Minibinder mutations against a Herbaspirillum iron-molybdenum cofactor biosynthesis domain protein

A tyrosine on one of the target's strands marked the site, lying within reach of two helices of the starting binder. The target was a dinitrogenase iron-molybdenum cofactor biosynthesis domain-containing protein from Herbaspirillum, and the binder was an 85-residue minibinder. Every structure and every effect on binding described here was computed, and none was measured.

Target sequence: MAAGASFLTFCACSPGEAIPWLEEAERKGREEGGRTLADLIPRGQCYMLGIDGKPVGAYLLEQVGCEVFILAAAGRADIDLTAAIDQVVTFQAEGFESVAFRTIRPGLMKKSAALGYVRCGNVMRKRIAP

Starting binder sequence: MIEFRARVSRAEVERAAARLKRAVGDPELDRFIDSLLRRIKSRSVLALVFPIWAFGNRRFADDPEKLERFEDAFVAVQRELEQPQ

Modelled complex:
């Protein structure tokens, strides 16, 4: 850990470790007509997101072709989750062509566009620099 | 930001694969891993993680005890590959 700076971390975890965090995303998905968490877990890998070694959220990744898809993400309400997830997943996606996720929420579309994602319908996609 | 690695050496991958094979003990998984390591062109950790996870979840779908054993063993291997020494 660098002196005097906060750092993002990620750690692979079991579905059981991720589920408490991701259940909030599942509840919103059901309210918005999205897929259930049970449908998503077998498709991808679970990760815990940390700040200075403290868990603050979880996310789920899937590969689709040469693309890393963020299937779900959830975290503490008082952090900029979108920016944090983008940063760790962009780092993890070295060697892939792009990072993408699905959303119907205009606010998230605007937030992610500021981070370099381009809208393709309900999918926001960011190319990974070679 | 952090000391974590998105890429690993061939030697690190082979050691991690051997650990996973030993922990699970499934000949079909062993063959899949060997085939993957011959085919893989990327040293990205995620490029290794995604196909093995998908295979194991499909292979052990009907055996909850073996599925859990696979998943626990694989998470341990992922942590070894992704975390700094």
């Amino acid at each position: 850990m660098a002196a005097g700076a906060s750092f993002l971390t990620f750690c692979a975890c079991s579905p059981g470790e991720a589920i408490p965090w991701l259940e909030e995303a599942e509840r919103k998905g059901r309210e918005e007509g999205g897929r259930t968490l049970a449908d998503l877990i077998p498709r991808g890998q679970c990760y815990m997101l940390g700040i200075d070694g403290k868990p603050v959220g979880a996310y789920l990744l899937e590969q689709v072709g040469c693309e890393v898809f963020i299937l779900a993400a959830a975290g503490r309400a008082d952090i900029d989750l979108t920016a944090a997830i983008d940063q760790v997943v962009t780092f993890q996606a070295e060697g892939f062509e792009s990072v993408a996720f699905r959303t119907i929420r205009p606010g998230l579309m605007k937030k992610s566009a500021a981070l370099g994602y381009v809208r393709c319908g309900n999918v926001m996609r960011k190319r990974i620099a070679p | 930001m952090i000391e974590f690695r998105a890429r690993v050496s061939r030697a690190e991958v082979e050691r991690a694969a051997a650990r996973l094979k030993r922990a699970v003990g499934d000949p079909e998984l062993d063959r899949f891993i060997d085939s993957l390591l011959r085919r893989i062109k990327s040293r990205s950790v995620l490029a290794l993680v995604f196909p093995i996870w998908a295979f194991g979840n499909r292979r052990f779908a009907d055996d909850p005890e073996k599925l859990e054993r696979f998943e626990d063993a694989f998470v341990a291997v992922q942590r070894e590959l992704e975390q700094p020494q």

In the starting model, the binder's N-terminal loop ran past target F7, F10 and F91. From binder helix 3, L46 and F50 met a largely nonpolar patch formed by target Y47, L61, V68 and F96, while W53 lay against target P15, G44 and Q45. Binder helix 4 faced target F10 to C13, as well as E17, Q45 and Y47. Each trial was made on the template, meaning the best design so far, and was compared with it. A mutation was carried forward only where noted.

1. The R5L change was predicted to hurt binding. Binder position 5, in the N-terminal loop, only grazed target F91 as either arginine or leucine, so the nonpolar side chain found no additional surface to bury. The contacts did not explain the loss.

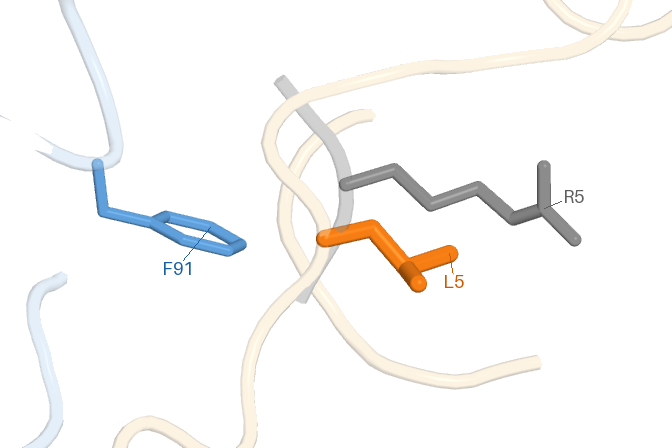
R5L beside target F91, with the old side chain in gray, the new one in orange and target residues in blue. Throughout, dashed lines are the polar contacts of just the one model drawn; the text counts only contacts that most of the models share.

2. With F4K and E82Q, the predicted affinity stayed about where it was. In the binder's loop, K4 rested against target F10 as the phenylalanine had. On helix 4, Q82 also kept F10 but gave up the glutamate's contact and hydrogen bond with target Y47. Binder Q78 lost its bond to Y47 too, while I2 reached target Q87. Position 4 apparently did not need a ring, although opposing effects of the two mutations could have cancelled.

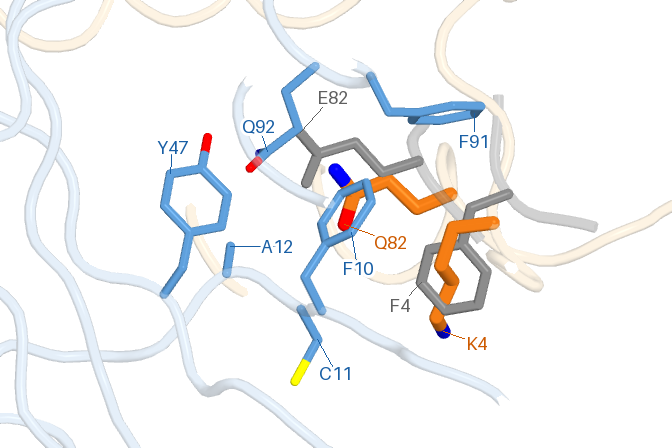
E82Q and F4K with target F10, C11, A12, Y47, F91 and Q92.

3. Judged against the template, F50H conferred greatly diminished binding in the model. On binder helix 3, F50 had spanned target Q45, L61, E62, Q63, V68 and F96. Histidine retained only E62 and Q63, losing all the hydrophobic partners. A smaller, more polar ring seemed a poor substitute in this patch.

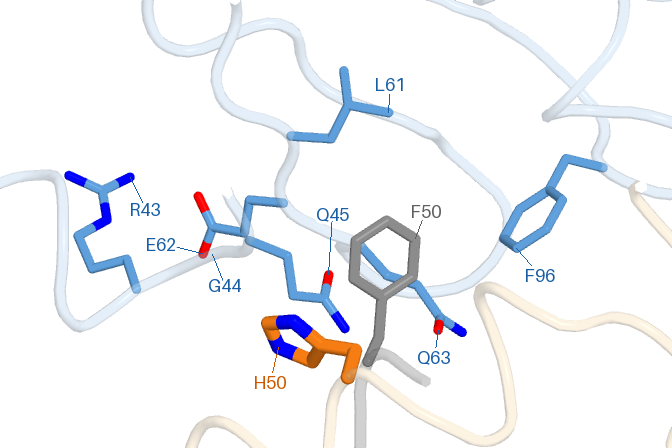
F50H with target Q45, L61, E62, Q63 and F96.

4. The paired F4W and S44M changes were expected to hurt binding. Binder W4 kept target F10 and extended to T9. In the loop before helix 3, M44 leaned on target E94 but lacked the serine's hydrogen bond to that residue's backbone. The added nonpolar bulk may not have repaid the lost bond, but neither mutation could be blamed alone.

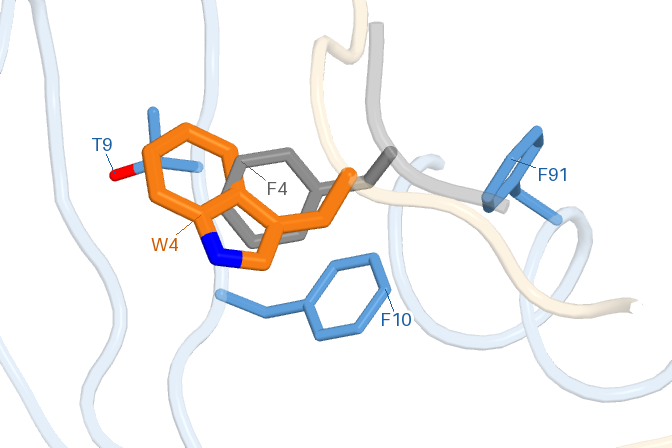
F4W with target T9, F10 and F91.

5. With W53N, the predicted affinity of the binder for the target rose. The tryptophan on helix 3 had covered target P15, G44 and Q45 and hydrogen-bonded to the G44 backbone. Asparagine shed the packing and kept the bond. Binder N57 now bonded to the backbone of target P42, and binder E71 and I2 reached target P15 and Q87 respectively, although binder Q78 and E82 lost their bonds to target Y47. A compact amide probably suited this stretch of accessible backbone and let its neighbors approach. The W53N design became the template.

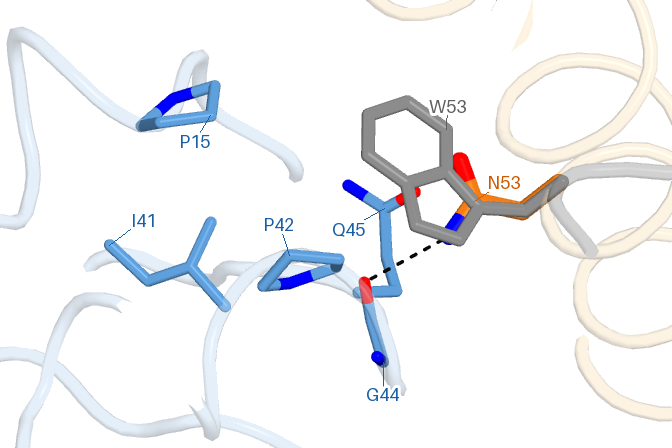
W53N with target P15, I41, P42, G44 and Q45.

6. Relative to the new template, F50Q conferred much weaker predicted binding. Binder Q50 touched only target Q63, leaving L61, E62, V68 and F96. Binder L46 picked up L61, evidently without making up the difference. As with histidine, a polar group had presumably failed to replace the broad nonpolar face of the phenyl ring.

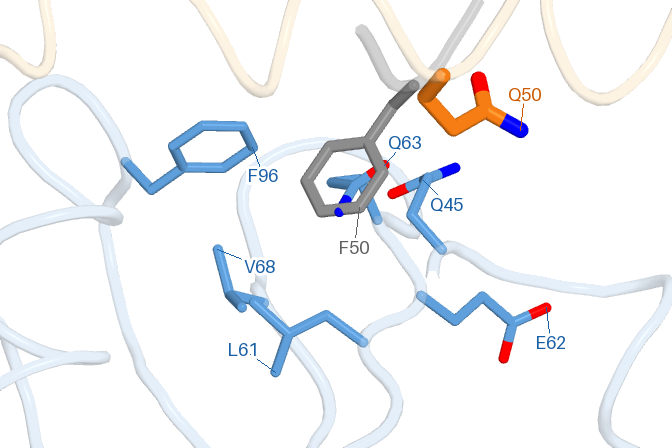
F50Q with target Q45, L61, E62, Q63, V68 and F96.

7. The L46F change sharply hurt modelled binding. The leucine on binder helix 3 had nestled among target Y47, V68, Q92 and F96. Phenylalanine kept Q92 but otherwise lay against target F10 and F91, and binder R7, V49 and F50 each lost a partner. New hydrogen bonds from binder E82 and Q83 did not rescue the design. The rigid ring was probably too large or the wrong shape for the leucine's niche, so hydrophobicity alone was not enough.

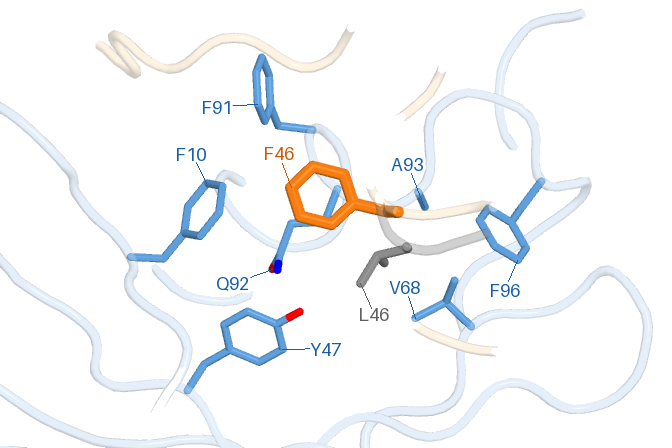
L46F with target F10, Y47, V68, F91, Q92 and F96.

8. With R79W, the computed affinity fell steeply. From binder helix 4, the arginine had lain along target C11, hydrogen-bonded to the A12 backbone and formed a salt bridge with E17. Tryptophan merely brushed C11. This spot appeared to call for a long, positively charged donor able to serve both a backbone carbonyl and a carboxylate, which an indole could not do.

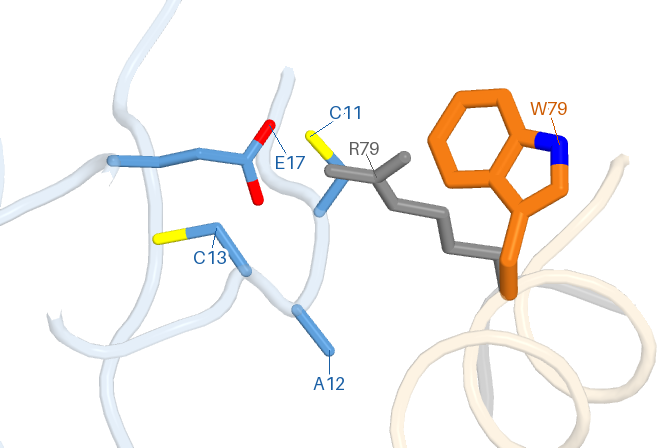
R79W with target C11, A12, C13 and E17.

9. Against the template, F50N conferred far poorer predicted binding. The variant could not be placed reliably on the target, so its contacts could not be interpreted. Asparagine is short and polar, and presumably could not cover target L61, V68 and F96 as binder F50 had, in keeping with the histidine and glutamine results.

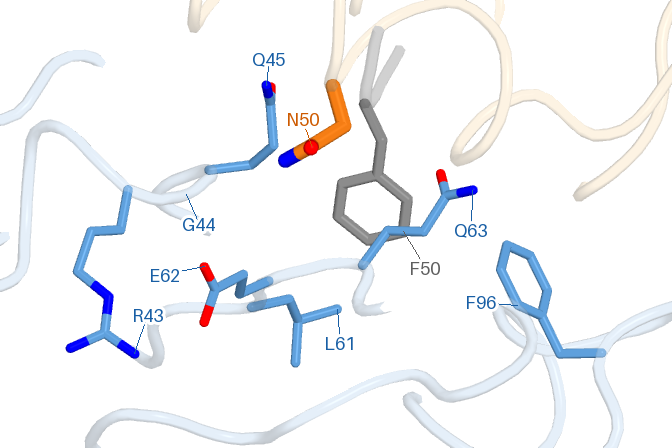
F50N with target Q45, L61, E62, Q63 and F96.

10. Together, I2F and F50Q were predicted to hurt binding badly. In the binder's loop, F2 kept target Q87, V88 and F91 but lost the isoleucine's contact with F10. Binder Q50 touched target Q45 and Q63 and bonded to the R43 backbone, yet again left the hydrophobic patch. F50Q alone had already caused a large predicted loss, so the effect of I2F remained unclear.

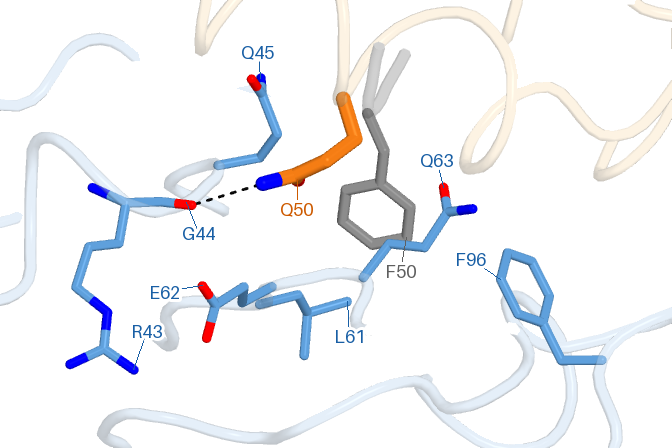
F50Q with target R43, Q45, L61, Q63 and F96.

11. With L46Q and F74Y, the expected affinity dropped a long way. No trustworthy bound arrangement emerged. In the template, binder L46 had sat among target Y47, V68, Q92 and F96, whereas F74, on helix 4, had only skimmed target Q45. Putting an amide in the leucine's largely nonpolar niche was the likelier cause, though the two mutations were not tested separately.

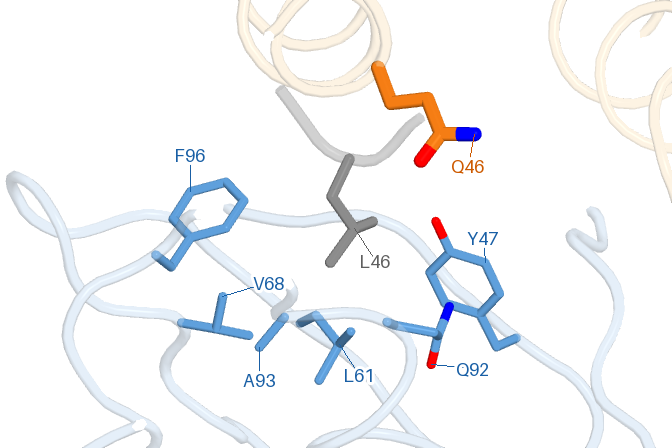
L46Q laid onto the template's pose, with target Y47, L61, V68, Q92 and F96.

12. Compared with the template, N57E conferred greatly reduced binding in the prediction. The asparagine on binder helix 3 had hydrogen-bonded to the backbone of target P42. Glutamate made only glancing contact there, and binder R79 slipped off target C11. A proline backbone offers only a carbonyl acceptor, so replacing an amide donor with a carboxylate plausibly turned a bond into a repulsion.

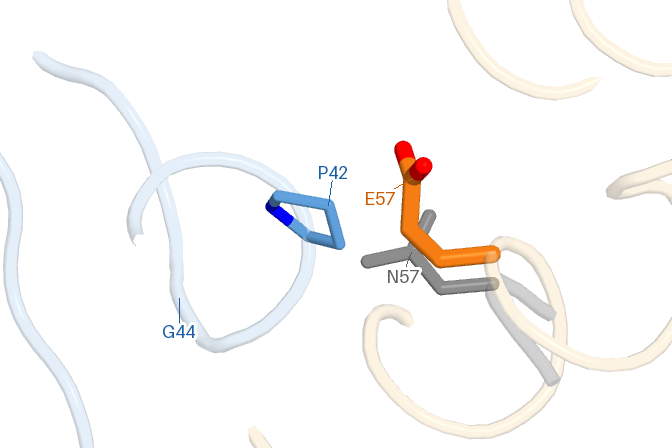
N57E with target P42 and G44.

13. The V49L and V75T changes were computed to hurt binding severely. On binder helix 3, leucine made less contact with target Q45 than valine had, despite being larger. On helix 4, T75 lost the valine's contact with target C13 and scarcely reached A12. Binder L46 also left target V68, and N57 lost its bond to target P42. Extra bulk at 49 may have shifted the helix, or a hydroxyl at 75 may have spoiled a nonpolar contact; the trial could not distinguish these.

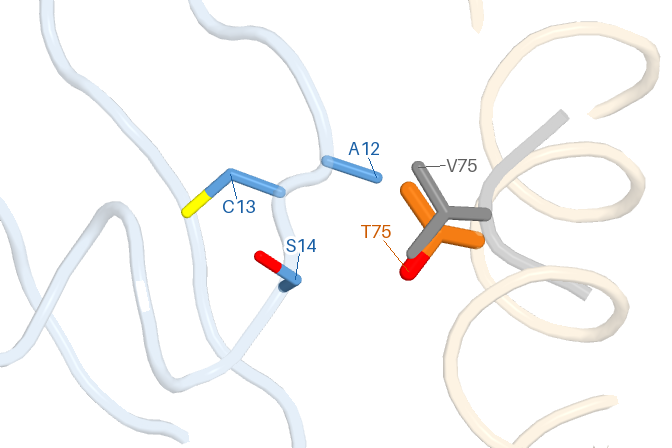
V75T with target A12, C13 and S14.

14. With V49G, the predicted affinity rose. Glycine all but gave up the valine's contact with target Q45, but the neighboring binder F50 now lay against Q45 and bonded to it through its own backbone. Binder A6 also reached target Q92. Some contacts went, including L46 with target V68 and the bond from binder Q78 to Q45. Removing the side chain probably made room for Q45 against the helix, outweighing glycine's usual cost to helix stability. V49G was carried forward alongside W53N.

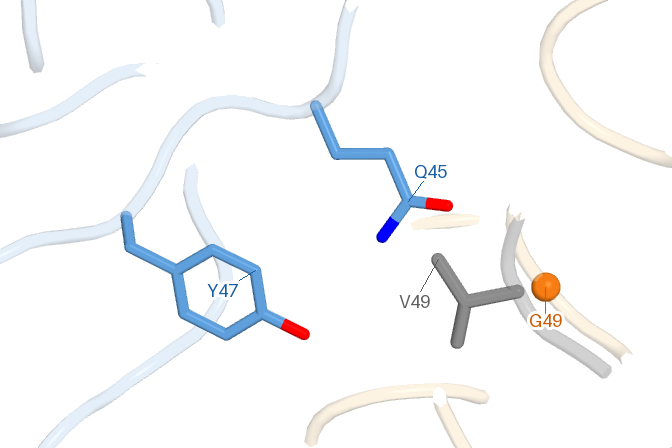
V49G with target Q45 and Y47.

15. Judged against that template, F4R and Q78F conferred improved binding in the model. Binder R4 kept the phenylalanine's contacts with target T9 and F10 and added a hydrogen bond to the F10 backbone. Next to it, binder E3 paired backbone to backbone with target L8, and L46 regained target V68. On helix 4, F78 hardly met target A12 and lacked the glutamine's bond to Y47. Closer pairing of the loop with the target strand was a plausible source of the gain, but neither mutation was isolated. Both entered the template.

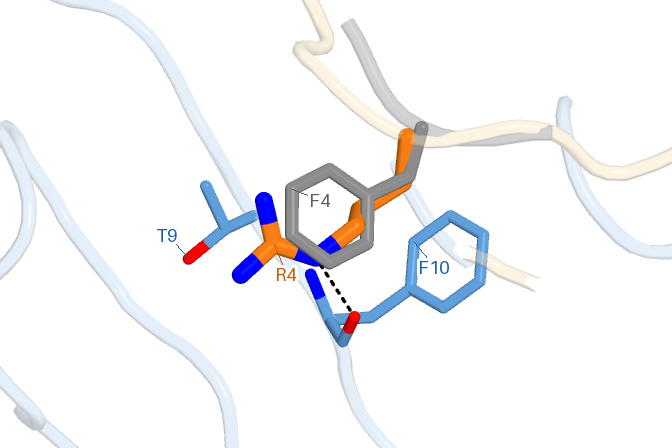
F4R with target T9 and F10.

16. The R5M and S44K changes were predicted to hurt binding heavily. Binder position 5 stayed at the fringe, near target F91. Binder K44 formed a salt bridge with target E94, which the serine had only grazed in this template. However, the binder's N-terminal loop lost the contacts of E3, A6 and R7 with target F7, Q92 and E94 respectively. The lysine may have displaced R7, or losing R5 may have unsettled the loop. Either way, a new salt bridge did not ensure a gain.

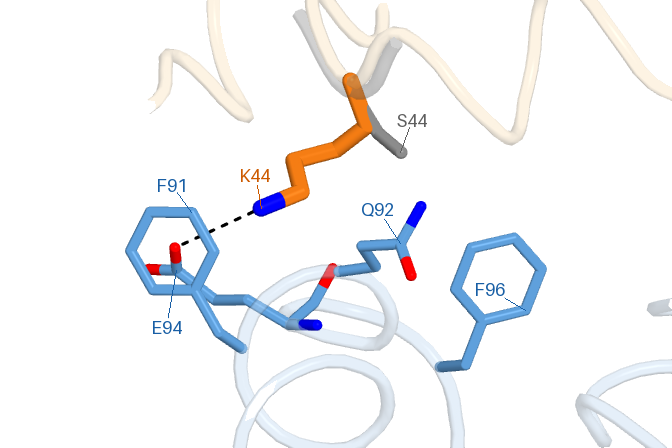
S44K with target F91, Q92, E94 and F96.

17. With A47G, the computed affinity was essentially unchanged. Binder position 47, on helix 3, made only marginal contact with target F96 before and after, and nothing else shifted. The methyl group seemed to contribute little, and removing it brought none of the new contacts seen with glycine at 49. The template kept its alanine.

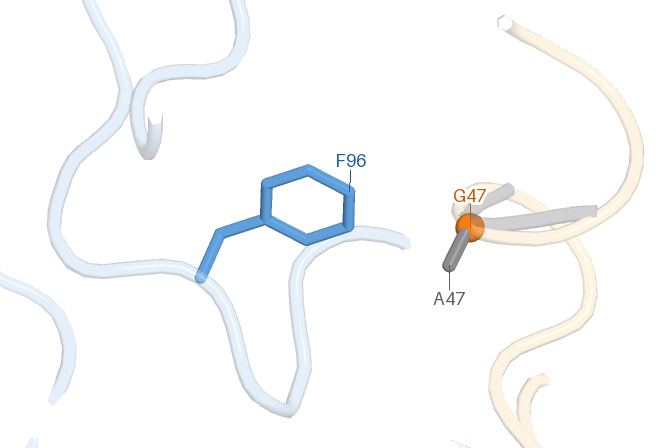
A47G beside target F96.

18. Set against the template, F78L conferred no clear change in predicted binding. Leucine on binder helix 4 settled against target A12 more fully than phenylalanine had. Binder R79 also regained A12, and E82 exchanged target C11 for a contact and hydrogen bond with Y47. These rearrangements brought no net benefit, suggesting that position 78 accepted either hydrophobic residue. The template kept F78.

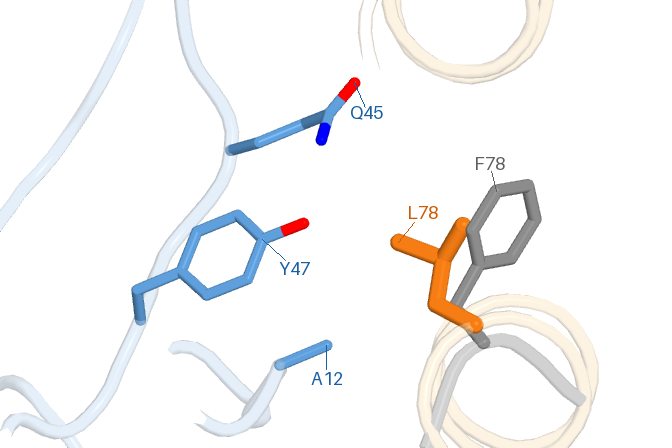
F78L with target A12, Q45 and Y47.

The best design overall was the one from trial 15, carrying F4R, V49G, W53N and Q78F. It was predicted to bind far better than the starting design, and its interface was modelled with confidence.

Final binder sequence: MIERRARVSRAEVERAAARLKRAVGDPELDRFIDSLLRRIKSRSVLALGFPINAFGNRRFADDPEKLERFEDAFVAVFRELEQPQ

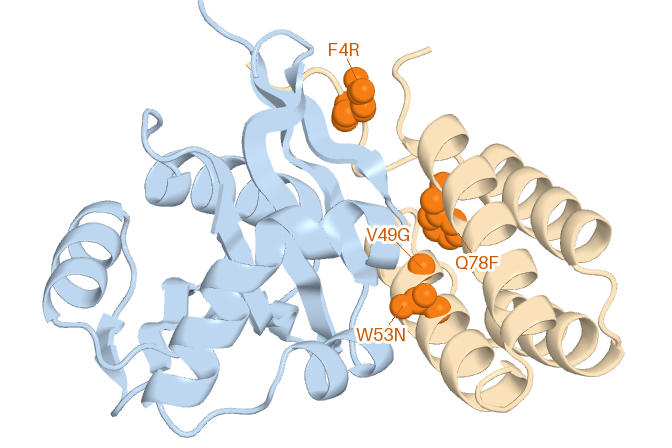
The whole final complex, with the target in pale blue, the binder in pale orange and the side chains that differ from the start as orange spheres.

The predictions favored a hydrophobic core of leucine at binder position 46 and phenylalanine at 50, covering target Y47, L61, V68 and F96. Around it they favored small residues near target P42 to Q45: glycine at 49 to leave room for Q45, and asparagines at 53 and 57 to bond to the target backbone. On helix 4 they favored arginine at 79, serving target E17 and the A12 backbone. With less certainty, because the evidence came from paired mutations, they favored valine at 75 and arginine at 4, the latter in a loop that followed the target strand from L8 to F10. Binder positions 47 and 78 tolerated the conservative changes tried, and hydrogen bonds to target Y47 appeared dispensable.

The predictions argued against polar residues at binder position 50, phenylalanine and probably glutamine at 46, a carboxylate at 57 and tryptophan at 53 or 79. Replacing R5 or lengthening S44 also appeared only in designs predicted to bind less well, although only R5L was tested alone.